Side-chain requirements of a nanobody designed against the thioesterase PaaI

The surface that the nanobody covered on PaaI, a bacterial acyl-coenzyme A thioesterase, comprised charged helical segments and neighbouring strands bearing both polar and hydrophobic side chains. All structures and binding outcomes were computed rather than measured. Residues are numbered sequentially along each chain, not by an antibody scheme.

Target sequence: MMASSRANLEFLKRYFARDVFAESCGIELVEASNGTATAVVRIEERHLNGIGIVHGGLLFTLADMAFAAAAHTRGHVSVSVSSTISYIKAGRGKTLLAKAREIARNRRLATYAVDLVDETGEVIAAFQGLAYVKNDPLPDLGE

Starting nanobody: QVQLQESGGGLVQAGGSLRLSCAASGNTSRIRSMGWYRQAPGKEREFVAAIYPGDIITYADSVKGRFTISRDNAKNTVYLQMNSLKPEDTAVYYCASNFARYWGQGTQVTVSS

This is the structural model for those sequences.
Amino acid sequence: MMASSRANLEFLKRYFARDVFAESCGIELVEASNGTATAVVRIEERHLNGIGIVHGGLLFTLADMAFAAAAHTRGHVSVSVSSTISYIKAGRGKTLLAKAREIARNRRLATYAVDLVDETGEVIAAFQGLAYVKNDPLPDLGE
Amino acid sequence: QVQLQESGGGLVQAGGSLRLSCAASGNTSRIRSMGWYRQAPGKEREFVAAIYPGDIITYADSVKGRFTISRDNAKNTVYLQMNSLKPEDTAVYYCASNFARYWGQGTQVTVSS
């Protein structure tokens, strides 16, 4: 009935299930609410670069999913304007998480920090994203 | 193709316990998360619990402290231990995997007062 409201995790899972690139990487959302989100991936051999460490592109994609989910928790379609990642340590874990949190927002722009961590909680990369907030509310996904 | 099969449902008195199982078969290398949803008559299906890669576990608020999800990776099986059952837990319980892309057929849980 209500056309727009804050998006919950179950809605965002359905919304982002359409991202076949992230799906092909094996990325899933675990948490998303109130400007935060967590995405997870299990590292497989296909995710490694030519020297056997986790591919930087996978890390970016994982962080980008968490960033996008966090931005959409506020209920409007948002698009990425700018994203930066710093790779701090070689990814050696079997499970990696990206934890996004909203730093600040105004009517049109919202910025997010995303920590990429291994299963011990050690930070292996840091990501910051800037989103443009559109007037469009999140779509009704129906039945 | 991934196939999910639930078992362990039944009739139990309020305050009792049940343990549900969900075995995955087929192309199981594609399975990443596994979890449980439930649907009572005339209501929408709702999330119950899930276990993700890295053994990250989430619960719906309504079942926290009473239900425990676990997984046997060698058997591609997820379990839901349901304790302190209440009549409002009566529902068909569905196993689901990977953003709820794969679903089981469901198993009935009925909690009598």

In the starting model, the binder's CDR1 faced target Glu23, Glu28 and Arg42. CDR2 reached from target Lys13 to the strands, CDR3 lay between helix and strand, and framework Tyr37 and Phe47 met target Glu10. Each variant was made from the best design so far, called the working design, and compared with it. All swaps were in the binder.

The first variant was Pro53→Val in CDR2, where proline rested against target Val40 and Arg42. The net result was much poorer predicted binding. No reliable pose emerged, and proline's restraint on the backbone may have been needed to shape the loop.

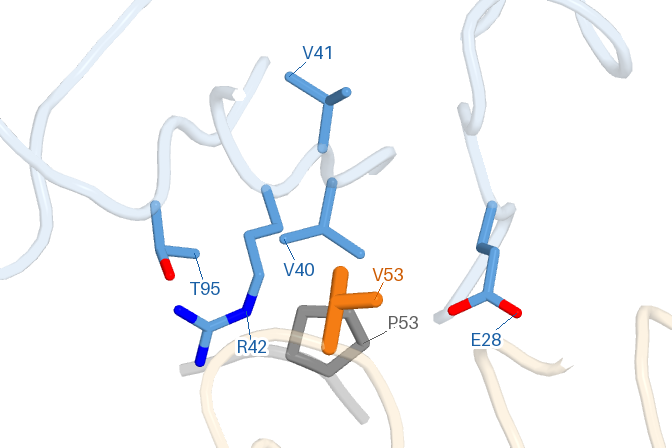
Pro53→Val near target Val40 and Arg42, with the old side chain in gray, the new one in orange and target residues in blue. Only one of the repeated predictions is pictured each time, with dashes for its possible hydrogen bonds; the description keeps to bonds found in a majority of the models.

Ala100→Val altered a CDR3 residue with no consistent target contact. Modelled in complex, this variant seemed a stronger binder, and it became the working design. Valine only grazed target Arg14, but the adjacent binder Phe99 gained a backbone hydrogen bond to target Glu28, suggesting that the branched residue helped position the loop.

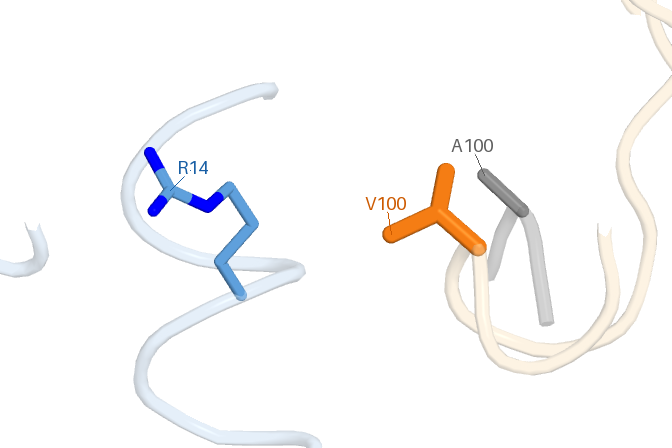
Ala100→Val beside target Arg14.

Tyr52→Phe removed the hydroxyl from a CDR2 residue that hydrogen-bonded to target Lys13 and packed against Lys13 and Val30. The variant was predicted to bind far worse. Its placement became uncertain although the ring remained, which pointed to the hydroxyl as an anchor to the lysine.

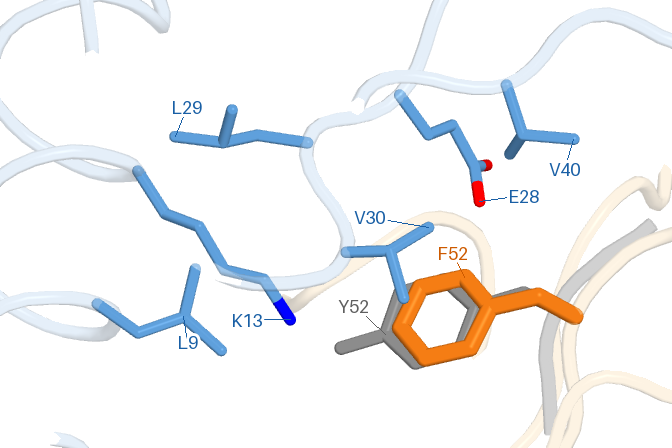
Tyr52→Phe near target Lys13 and Val30.

Ser33→Thr changed a CDR1 residue that hydrogen-bonded to target Glu28 through both side chain and backbone. Against the working design, computed binding was much weaker. Threonine kept the side-chain bond but lost the backbone one, and a new salt bridge from binder Arg30 to target Glu23 did not compensate. The added methyl may have crowded a close fit.

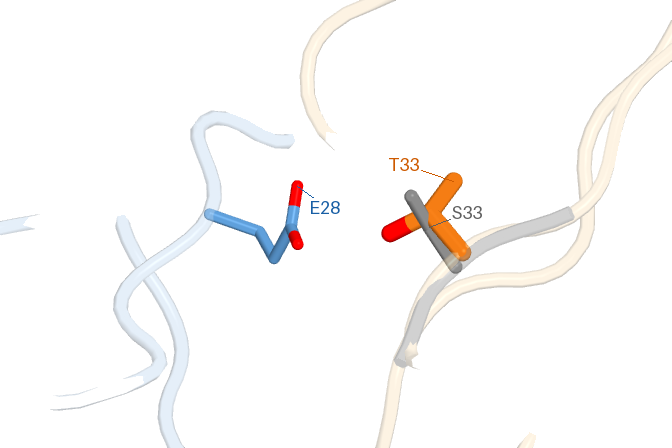
Ser33→Thr beside target Glu28.

Ile56→Phe enlarged a CDR2 residue that brushed target Val30, Val40 and Leu97. With this swap introduced, the predicted verdict was severe impairment. The model found no dependable arrangement, perhaps because the rigid ring fitted this hydrophobic patch poorly.

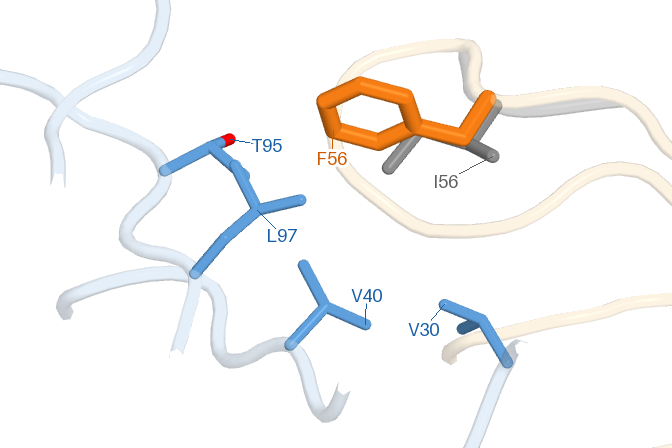
Ile56→Phe among target Val30, Val40 and Leu97.

Val100→Phe returned to the CDR3 position that lightly touched target Arg14. On balance, predicted binding was far poorer. The complex lacked a convincing pose, so the space beside the helix apparently suited a modest increase over alanine but not an aromatic ring.

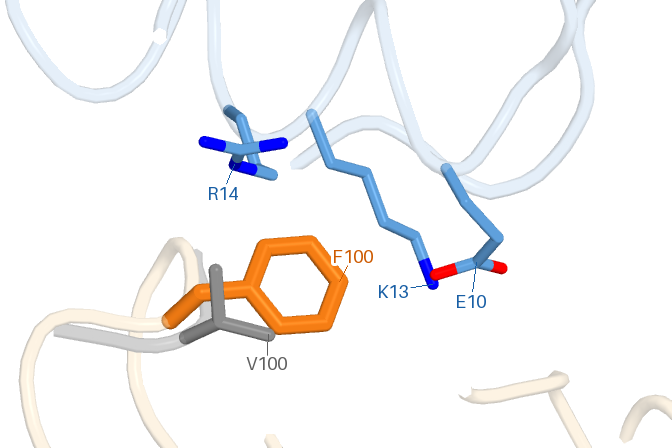
Val100→Phe near target Lys13 and Arg14.

Gly54→Pro replaced a CDR2 glycine in marginal contact with target Thr95. As modelled, the variant appeared a much weaker binder. No clear binding mode was obtained. Glycine can adopt backbone angles forbidden to proline, and this turn may have required them.

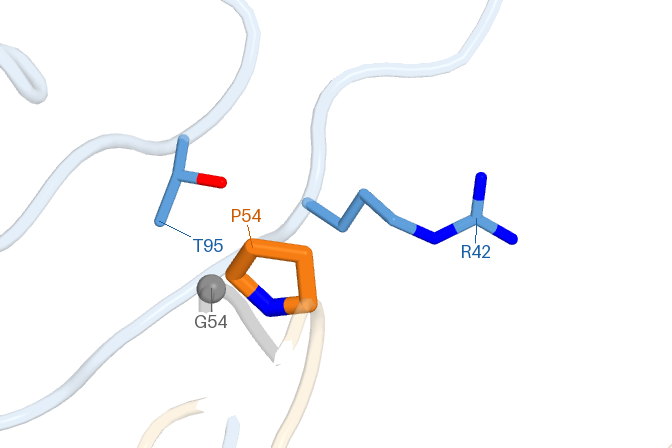
Gly54→Pro near target Arg42 and Thr95.

Arg32→Tyr exchanged a CDR1 arginine that formed a salt bridge with target Glu23 and lay against Gly26 and Glu28, close to the like-charged Arg46. The prediction was that it bound the target far worse. It could not be placed with confidence, and losing a positive charge beside two glutamates probably outweighed any relief of repulsion.

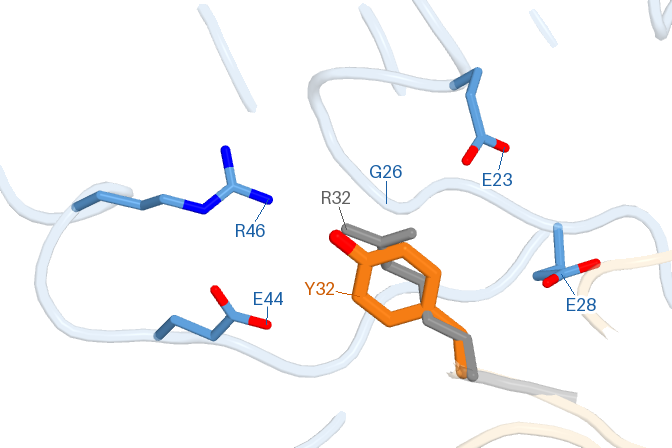
Arg32→Tyr laid onto the earlier design's pose, near target Glu23, Glu28 and Arg46.

Thr58→Ile made a CDR2 residue that just reached target Val30 more hydrophobic. Relative to the working design, it was predicted to be much worse. No trustworthy pose resulted, and the slight original contact did not explain so large an effect.

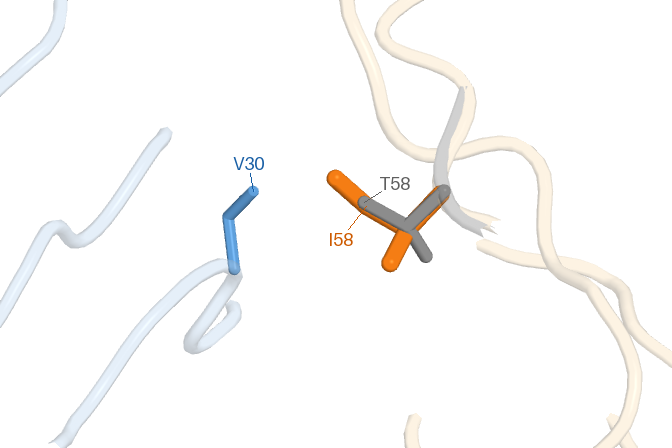
Thr58→Ile laid onto the earlier design's pose, beside target Val30.

Ser33→Gln put a longer polar side chain in place of the CDR1 serine bonded to target Glu28. Introducing it sharply impaired computed binding. The pose was left undefined, suggesting that hydrogen-bonding capacity was of little use at the wrong length.

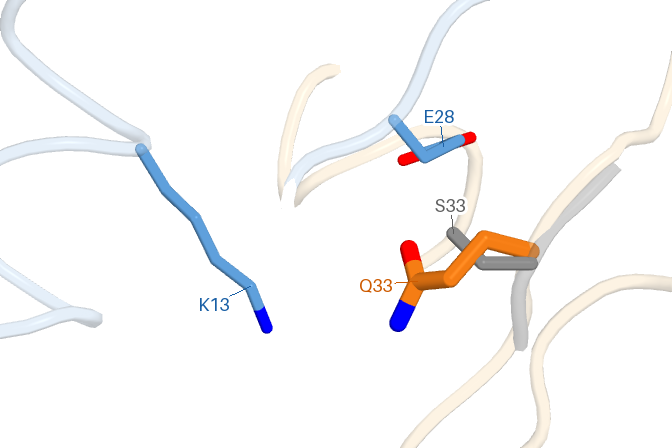
Ser33→Gln laid onto the earlier design's pose, near target Lys13 and Glu28.

Asn98→Arg added a positive charge in CDR3, where asparagine skimmed target Glu23 and Glu28. The overall prediction was much poorer binding. Despite the complementary charge, no credible complex formed, possibly because arginine was too long for the space.

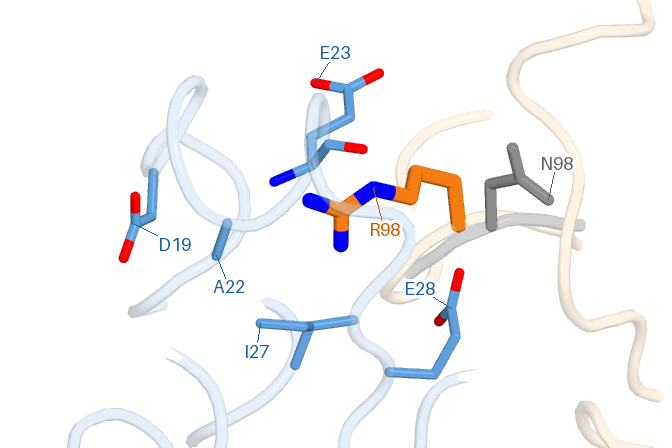
Asn98→Arg near target Glu23 and Glu28.

Ser33→Ala stripped the hydroxyl from the CDR1 serine paired with target Glu28. In the model, this variant seemed a far weaker binder. Its position on the target was unresolved. Taken with the threonine and glutamine variants, this implied that the site needed both small size and a hydroxyl.

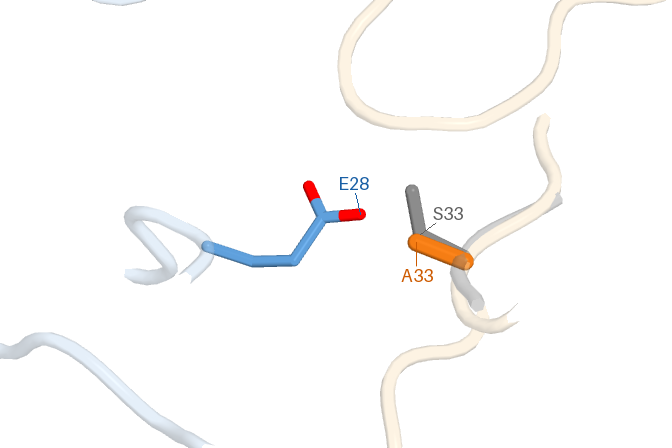
Ser33→Ala laid onto the earlier design's pose, beside target Glu28.

Arg30→Tyr changed a CDR1 residue with no lasting target contact in the working design. The variant was expected to bind worse. Tyrosine made no steady contact either, so direct contacts did not account for the loss, although longer-range attraction to the acidic surface may have diminished.

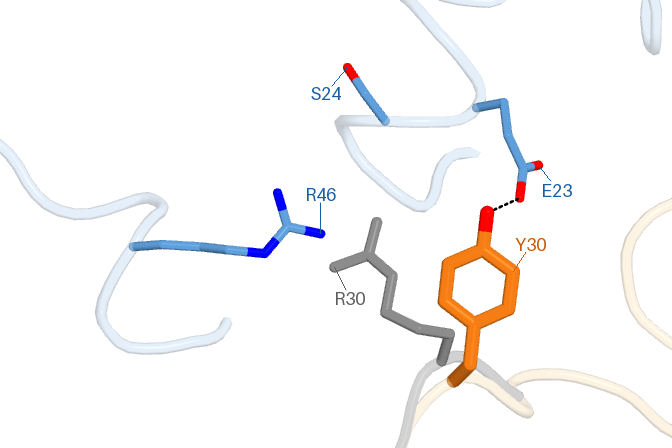
Arg30→Tyr near target Glu23 and Arg46.

Phe99→Asn replaced a CDR3 ring that packed against target Lys13, Ala17, Ile27, Glu28 and Leu29, at a position whose backbone bonded to Glu28. Compared with the working design, predicted binding was better, and the swap was carried forward alongside Val100. Asparagine retained the backbone bond and the packing on Lys13 and Glu28. A small amide plausibly suited these charged neighbours better than a hydrophobic ring, despite touching less of the target.

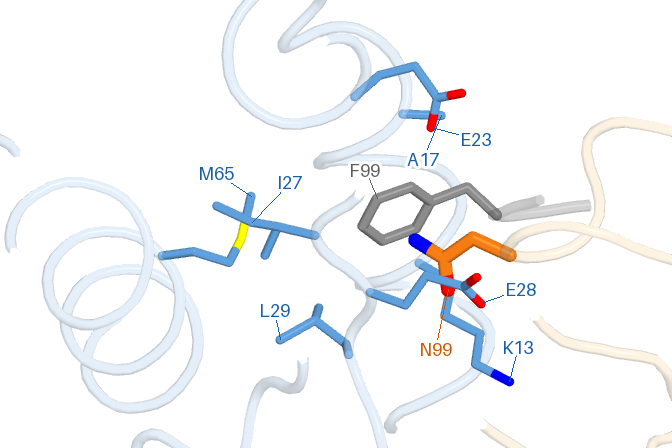
Phe99→Asn among target Lys13, Ala17, Glu28 and Leu29.

Thr58→Tyr revisited the CDR2 threonine at the edge of target Val30. With tyrosine introduced, the computed verdict was improvement, and the swap joined the working design. The ring lay against target Val30 and Glu31, a reach that the shorter, branched isoleucine would have lacked.

Contacts also shifted elsewhere. Binder Arg32 packed against target Glu28, framework Glu44 hydrogen-bonded to target Asn8, and framework Arg45 formed a salt bridge with target Glu10. Meanwhile, binder Ser33 lost its backbone bond to Glu28, Tyr37 its hydrogen bond to Glu10, and Phe47 its packing on Glu10. The gain may therefore have reflected a reseating of the nanobody as well as the ring's own contacts.

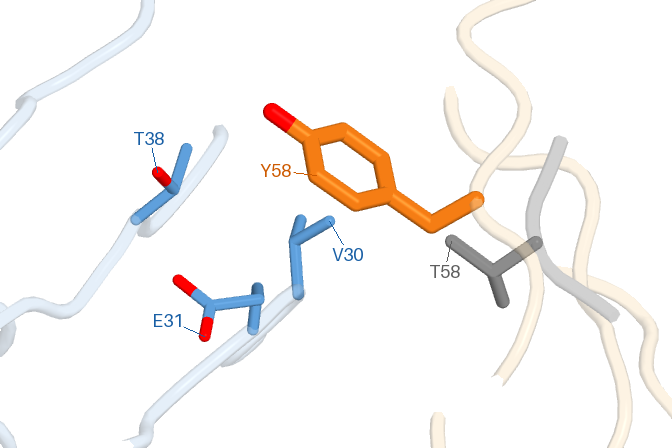
Thr58→Tyr near target Val30, Glu31 and Thr38.

Ser33→Lys placed a positive charge at the CDR1 position that still hydrogen-bonded to target Glu28. The outcome was far poorer predicted binding. No well-supported pose was found, and the opposite charge apparently could not substitute for serine's compact hydroxyl.

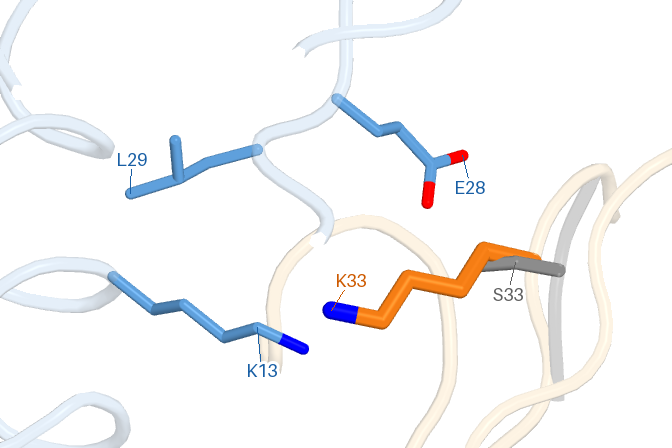
Ser33→Lys laid onto the earlier design's pose, near target Lys13 and Glu28.

The best design overall carried Thr58→Tyr + Phe99→Asn + Ala100→Val. It had a confidently modelled interface and was predicted to bind far better than the starting nanobody.

Final sequence: QVQLQESGGGLVQAGGSLRLSCAASGNTSRIRSMGWYRQAPGKEREFVAAIYPGDIIYYADSVKGRFTISRDNAKNTVYLQMNSLKPEDTAVYYCASNNVRYWGQGTQVTVSS

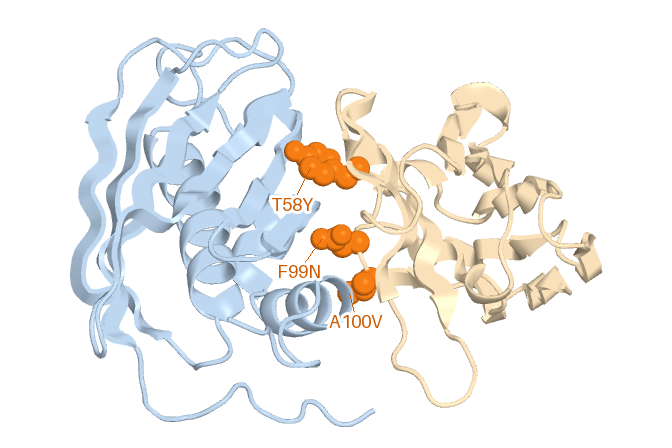
The final complex, with the target in pale blue, the binder in pale orange and the side chains that differ from the start as orange spheres.

The predictions favored a binder built around the target's Lys13, Glu23 and Glu28. In the final model, Lys13 made hydrogen bonds with binder Tyr37, Tyr52 and Asn99. Glu23 formed salt bridges with binder Arg32 and Arg101, while Glu28 engaged Arg32, the Ser33 hydroxyl and the Asn99 backbone. The framework contacts with target Asn8, Leu9 and Glu10 were never tested by swaps of their own.

The preferred binder side chains were arginine at 32, serine at 33, a hydroxyl-bearing ring at 52, a small amide at 99 and a compact hydrophobic residue at 100. Over the target's strands, the models favored tyrosine at 58 against Val30 and Glu31, isoleucine at 56 against Leu97, and an intact Pro53–Gly54 turn. They argued against phenylalanine at 56 or 100, isoleucine at 58, tyrosine in place of Arg30 or Arg32, every tested replacement of Ser33, and long positive side chains at 33 or 98, even with a target glutamate close by.